# Designing a nanobody against Pelosinus PtsN

The target is PtsN from Pelosinus, a putative PTS IIA-like nitrogen-regulatory protein. Its site combines helical and loop surfaces, with hydrophobic side chains among polar and basic ones. Every structure and binding effect here is computed, not measured.

Target sequence: MIIHESLIELNVTSKNKNEIIEHLTRKAVELGRVSDVAGYMQAVLAREELFSTAIGYGIAIPHGKSSYVQEPFIAFAKSQEAFSWDKRTDQEVRLIFLIGVPEEKANNLHLKILANISRGLMNDSYRERLVQATSAAEIVAIFGEMGL

Starting nanobody: QVQLVESGGGSVQAGGSLRLSCAASGQTEIILSMGWFRQAPGKEREGVAALNTNIRRTYYADSVKGRFTVSLDNAKNTVYLQMNSLKPEDTALYYCAASQEFFVDWDFDKIAAYWGQGTQVTVSA

Numbering runs sequentially along each chain, not by an antibody scheme. Substitutions are always the binder's, and each mutant is compared with the working design, the best so far.

## N54Y, Q100H, F102H

What do new rings in CDR2 and CDR3 bring? The mutant outperforms the start in silico and becomes the working design. Y54 lies against target R119 and M122, where asparagine touched S118 and hydrogen-bonded to R119. H100 keeps glutamine's contact with target L111. H102 retains target I55 but exchanges T53, I61 and H63 for S118, which may suit its polar ring. No substitution can be credited alone.

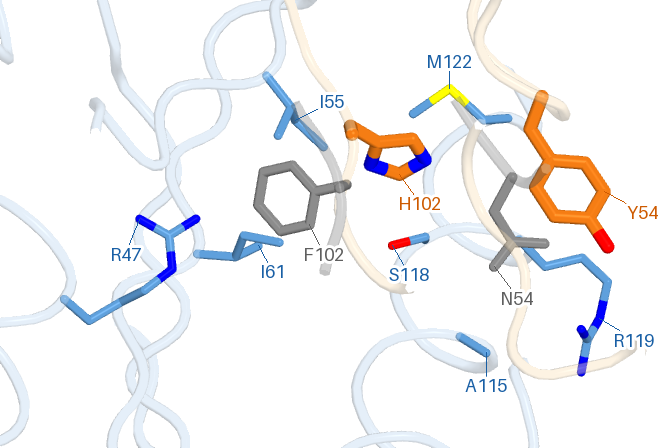
F102H and N54Y near target I55, S118, R119 and M122, with old side chains gray, new ones orange and target residues blue. Here and below, any dashes link polar atoms that lie close in one sampled model; the text goes by what most predictions agree on, which may be fewer bonds.

## H100Q, H102L, I111V

How does CDR3 fare with these replacements? Binding is predicted to weaken sharply, and the complex cannot be modelled reliably. The histidines met target L111, I55 and S118, while binder I111 met target F51. Leucine offers the serine no polar partner and valine has less reach, both possible costs.

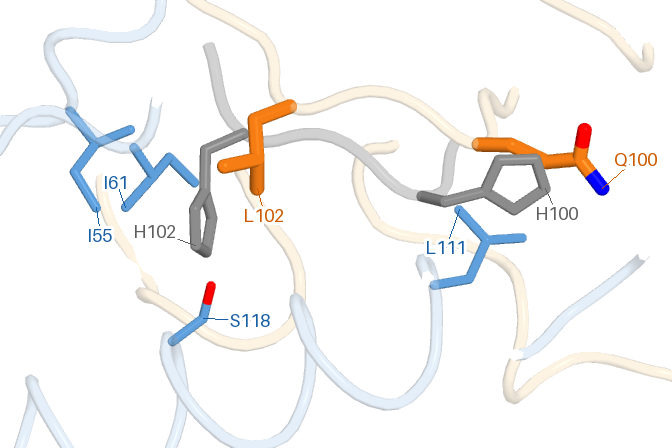
H102L and H100Q near target I55, L111 and S118.

## I30L, L32R, H102Y

Can CDR1 take leucine and arginine while CDR3 takes tyrosine? The combination is predicted to be strongly deleterious, with no dependable placement. Binder I30 touched target L111, L32 touched A115, and H102 touched I55 and S118. Arginine may be too large and charged for that nonpolar spot.

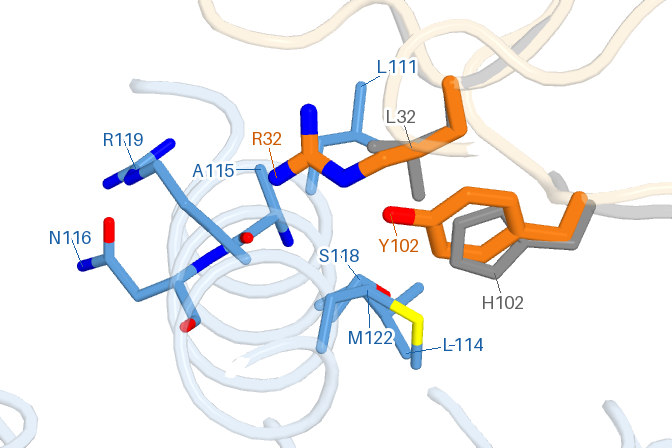
H102Y and L32R, overlaid on the earlier pose, near target A115 and S118.

## L32E, H100P, I111L

What about an acid in CDR1, with proline and leucine in CDR3? This mutant underperforms badly in silico, leaving its orientation uncertain. The original residues met target A115, L111 and F51, respectively. Glutamate could be costly to bury, and proline could distort the loop.

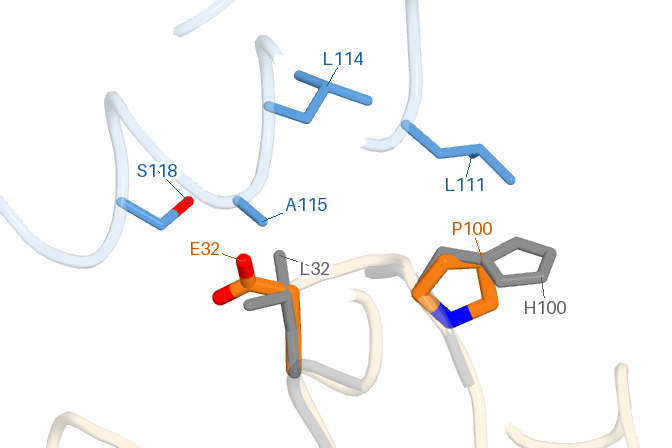
L32E and H100P, overlaid on the earlier pose, near target L111 and A115.

## E29L, K110M

What happens when CDR1 and CDR3 each lose a charge? Predicted binding weakens, and no reliable complex emerges. Binder E29 only grazed target A115 and R119, and K110 had no consistent partner, so direct contacts explain little.

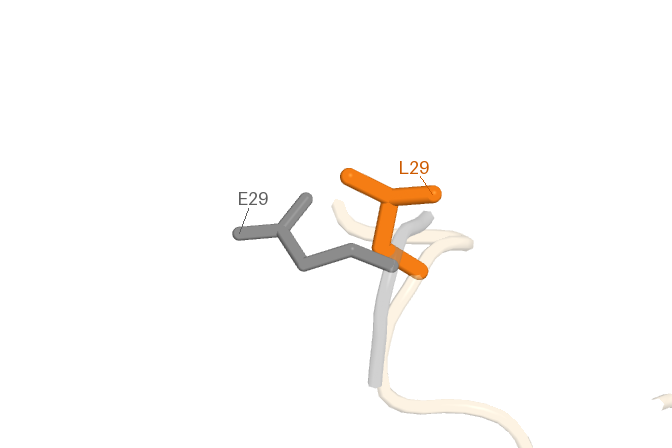
E29L, with no target residue close enough to draw.

## R57E, E101D, V104D

How do these acids in CDR2 and CDR3 perform? They are predicted to weaken binding greatly, and the binder's position is unresolved. Binder E101 formed a salt bridge with target R47, which shorter aspartate may struggle to reach. V104D puts charge where valine met target I55 and Q91, while binder R57 only brushed Q91.

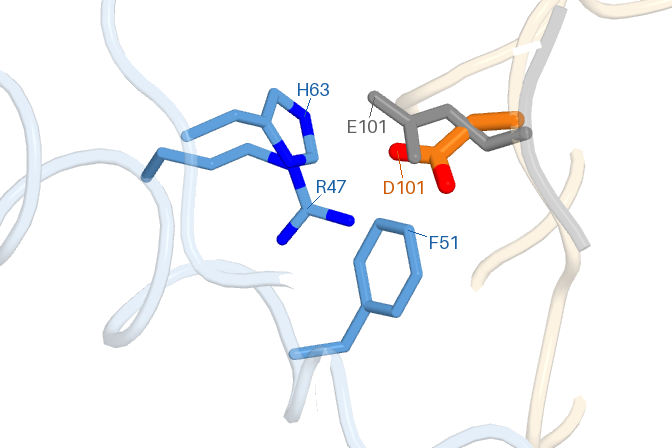
E101D, overlaid on the earlier pose, near target R47, F51 and H63.

## E29Y, R57P

Does a tyrosine in CDR1 go with a proline in CDR2? In silico, the pair underperforms severely and yields no trustworthy arrangement. Both original residues had only faint contacts, so the cause is unclear, though proline may strain the backbone.

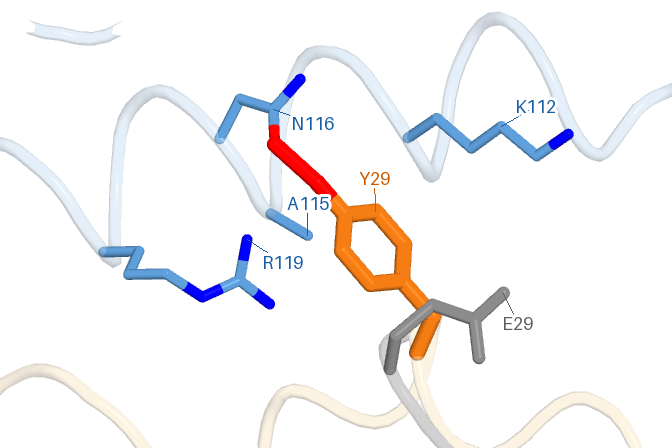
E29Y near target K112, A115 and R119.

## R57K, D105N, D107E

What comes of conservative changes in CDR2 and CDR3? They are predicted to be neutral and are not kept. Like their predecessors, K57 skims target Q91, N105 skims R88 and T89, and E107 rests on F51. Binder V104 loses target Q91, but similar chemistry appears to preserve most of the fit.

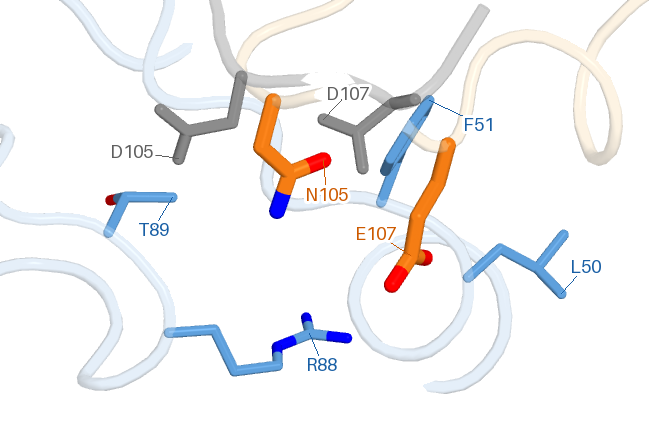
D107E and D105N near target F51, R88 and T89.

## L32N, Y54H, H100K

What if every CDR becomes more polar? Predicted binding weakens steeply, without a credible docking. The replaced residues covered target A115, R119, M122 and L111, a largely nonpolar surface that the newcomers may cover less well.

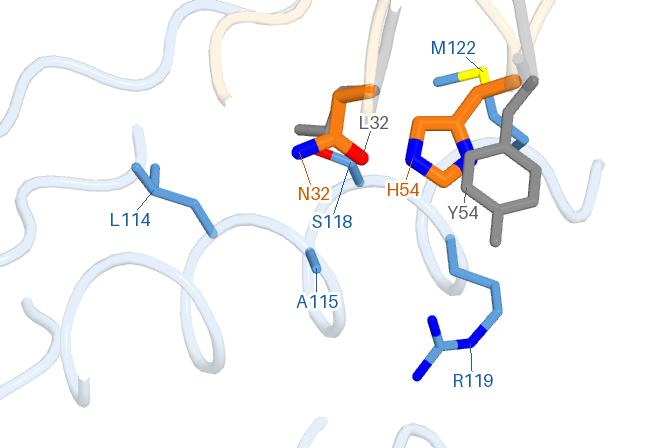
Y54H and L32N, overlaid on the earlier pose, near target A115, R119 and M122.

## E29Q, Y54E, I55M

Can glutamine in CDR1 accompany glutamate and methionine in CDR2? The set is predicted to be deleterious, and its binding mode is uncertain. Glutamate might attract target R119 but lacks the ring that covered M122. Methionine is more flexible than the isoleucine that nestled among target I55, Y57 and M122. Binder E29 was peripheral.

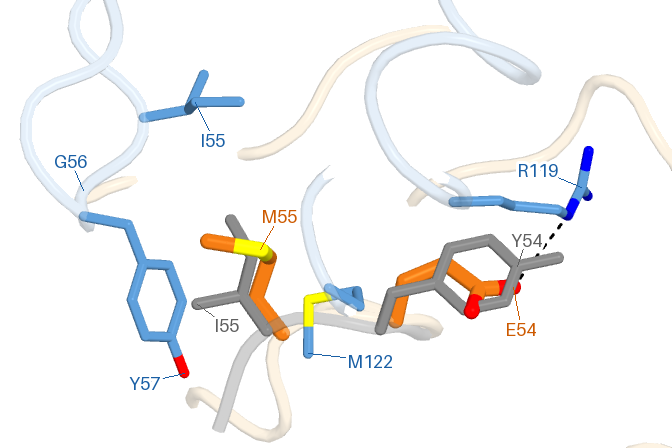
I55M and Y54E near target Y57, R119 and M122.

## I30P, I55M, D105E

How does that methionine fare alongside proline in CDR1 and glutamate in CDR3? The mutant underperforms heavily in silico and cannot be placed with confidence. Proline may disturb binder position 30's contact with target L111, whereas D105 only grazed target R88 and T89. Methionine again is not tested alone.

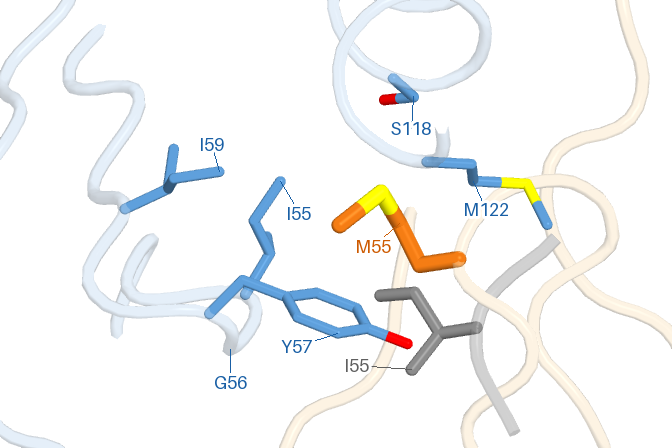
I55M near target I55, Y57 and M122.

## H102R, V104N, I111E

Does CDR3 accept more polarity and charge? These substitutions are predicted to be highly deleterious, leaving no convincing complex. Binder H102 and V104 both met target I55, and binder I111 met F51. Such hydrophobic partners probably repay little of the cost of stripping water from the new groups.

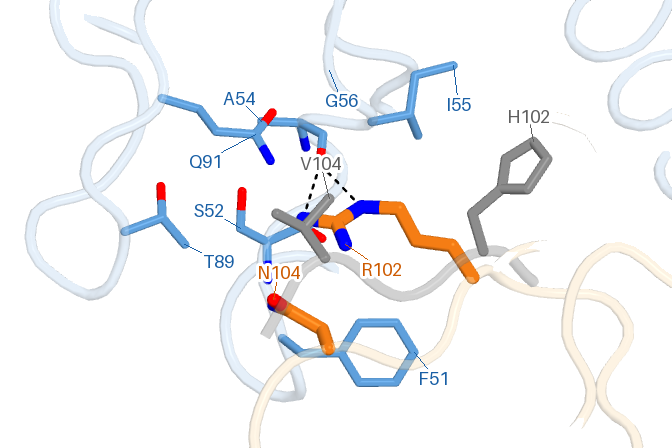
H102R and V104N near target F51, I55 and Q91.

## I30M, I55W, H102N

What follows from methionine in CDR1, tryptophan in CDR2 and asparagine in CDR3? The predicted effect is neutral, so the working design stays. M30 adds target N108 and K112 to L111. W55 keeps isoleucine's partners, adds target L121 and S118, and hydrogen-bonds to the latter's backbone. N102 still touches target I55 and also hydrogen-bonds to S118. Extra contacts need not improve a prediction.

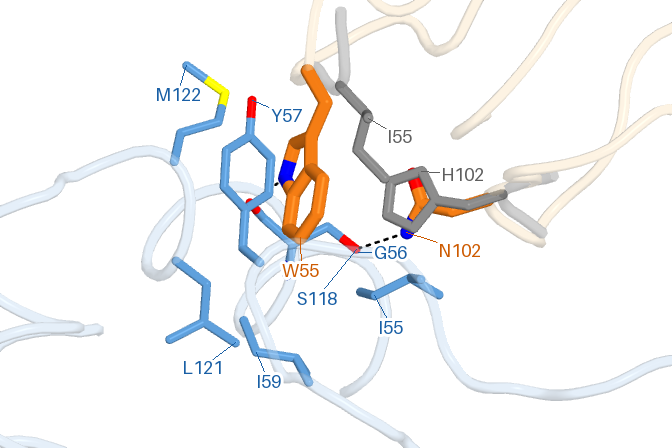
I55W and H102N near target Y57, S118, L121 and M122.

## I55T, R56K, D105W

How do threonine and lysine in CDR2 combine with tryptophan in CDR3? They are predicted to weaken binding. The smaller T55 keeps target Y57 and M122 but loses target I55, a plausible cost. K56 and W105 lose their predecessors' faint contacts, and binder V104 loses target Q91. New CDR1 contacts with target K112 and R119 apparently do not compensate.

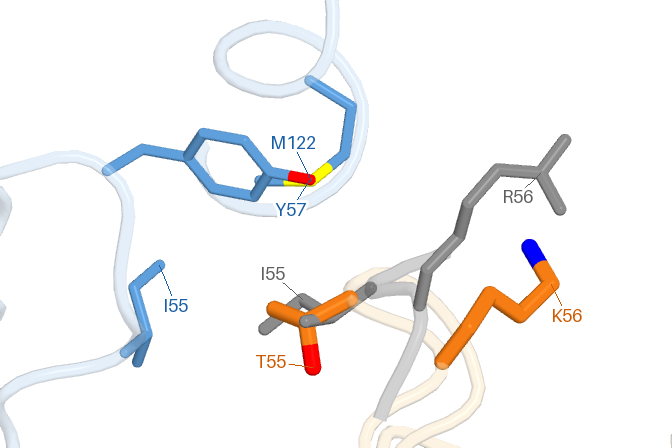
I55T and R56K near target I55, Y57 and M122.

## I30L, Y54N, V104S

What if asparagine returns to CDR2, with leucine in CDR1 and serine in CDR3? The mutant underperforms in silico, with its placement in doubt. Binder I30 met target L111, Y54 met R119 and M122, and V104 met I55 and Q91. Losing the ring and the valine may leave too little nonpolar cover.

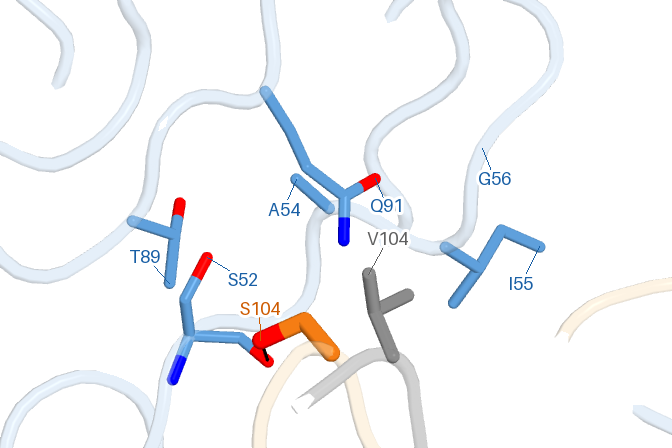
V104S near target S52, I55 and Q91.

## I30L, F103A

And leucine in CDR1 paired with alanine in CDR3? This pair is predicted to be strongly beneficial and becomes the working design. L30 adds target K112 to L111, and A103 brushes target F51, where phenylalanine had no steady partner. Binder I55 trades target M122 for S118 and L121, gaining a backbone hydrogen bond to Y57. Binder E101 loses target F51, and V104 loses Q91. Removing the ring may let the loops reseat, but neither substitution is isolated.

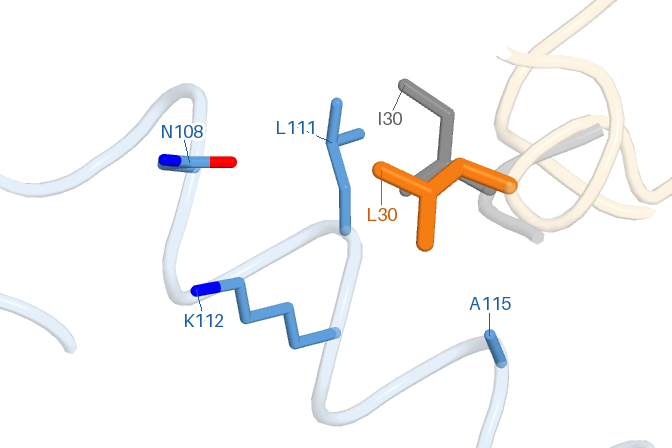
I30L near target N108, L111 and K112.

## I55L, V104S

Can CDR2 take an isomer while CDR3 takes serine? Binding is predicted to weaken. L55 exchanges target S118 for M122. S104 hydrogen-bonds to target S52's backbone but loses valine's contact with target I55, and binder R57 loses its hydrogen bond to that residue's backbone. Although binder Y59 gains a hydrogen bond to target Q91, the losses around target I55 seem to matter more.

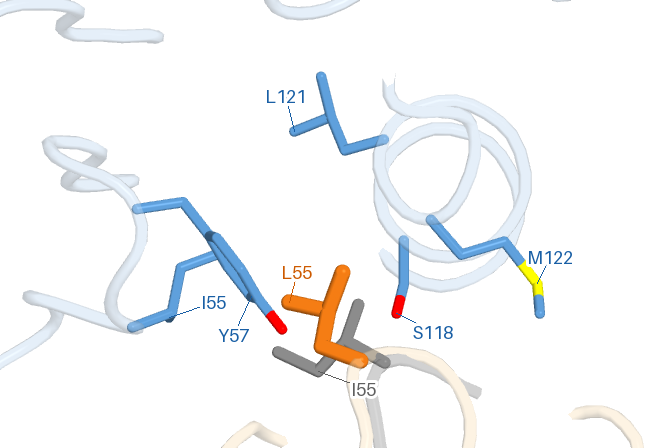
I55L near target Y57, S118, L121 and M122.

## What this target asks of a binder

The best design carries I30L, N54Y, Q100H, F102H and F103A. It far outperforms the start in silico, with a confidently modelled interface.

Final nanobody: QVQLVESGGGSVQAGGSLRLSCAASGQTELILSMGWFRQAPGKEREGVAALNTYIRRTYYADSVKGRFTVSLDNAKNTVYLQMNSLKPEDTALYYCAASHEHAVDWDFDKIAAYWGQGTQVTVSA

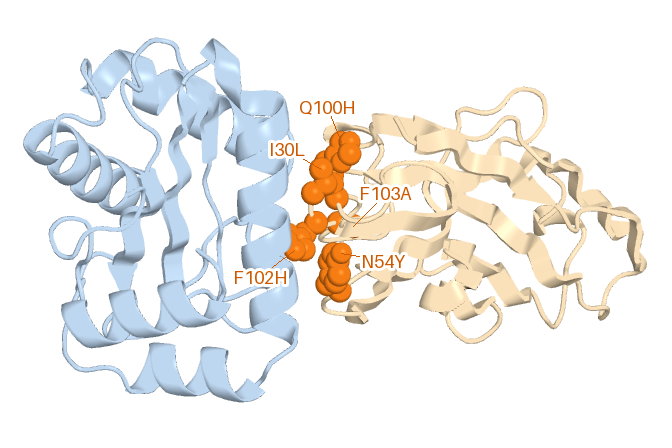
The final complex, with the target pale blue, the binder pale orange and changed side chains as orange spheres.

Along the target's helix, the predictions favor nonpolar cover: binder L30 on L111 and K112, L32 on L114 and A115, and the Y54 ring on R119 and M122, with H100 also against L111. In the target's loop, they favor binder I55 against I55 and Y57, V104 against F51 and I55, and I111 against F51.

Polar groups are favored where they find partners. Binder E101 pairs with target R47 and H63, H102 hydrogen-bonds to S118, and R57 to the backbone of target I55. Asparagine at binder position 102 and tryptophan at 55 appear tolerable together, and alanine at 103 accompanies the large predicted gain.

The predictions argue against loop prolines, polar or charged residues at binder positions 32, 104 and 111, and shortening E101. Because substitutions always come in groups, these preferences remain inferences.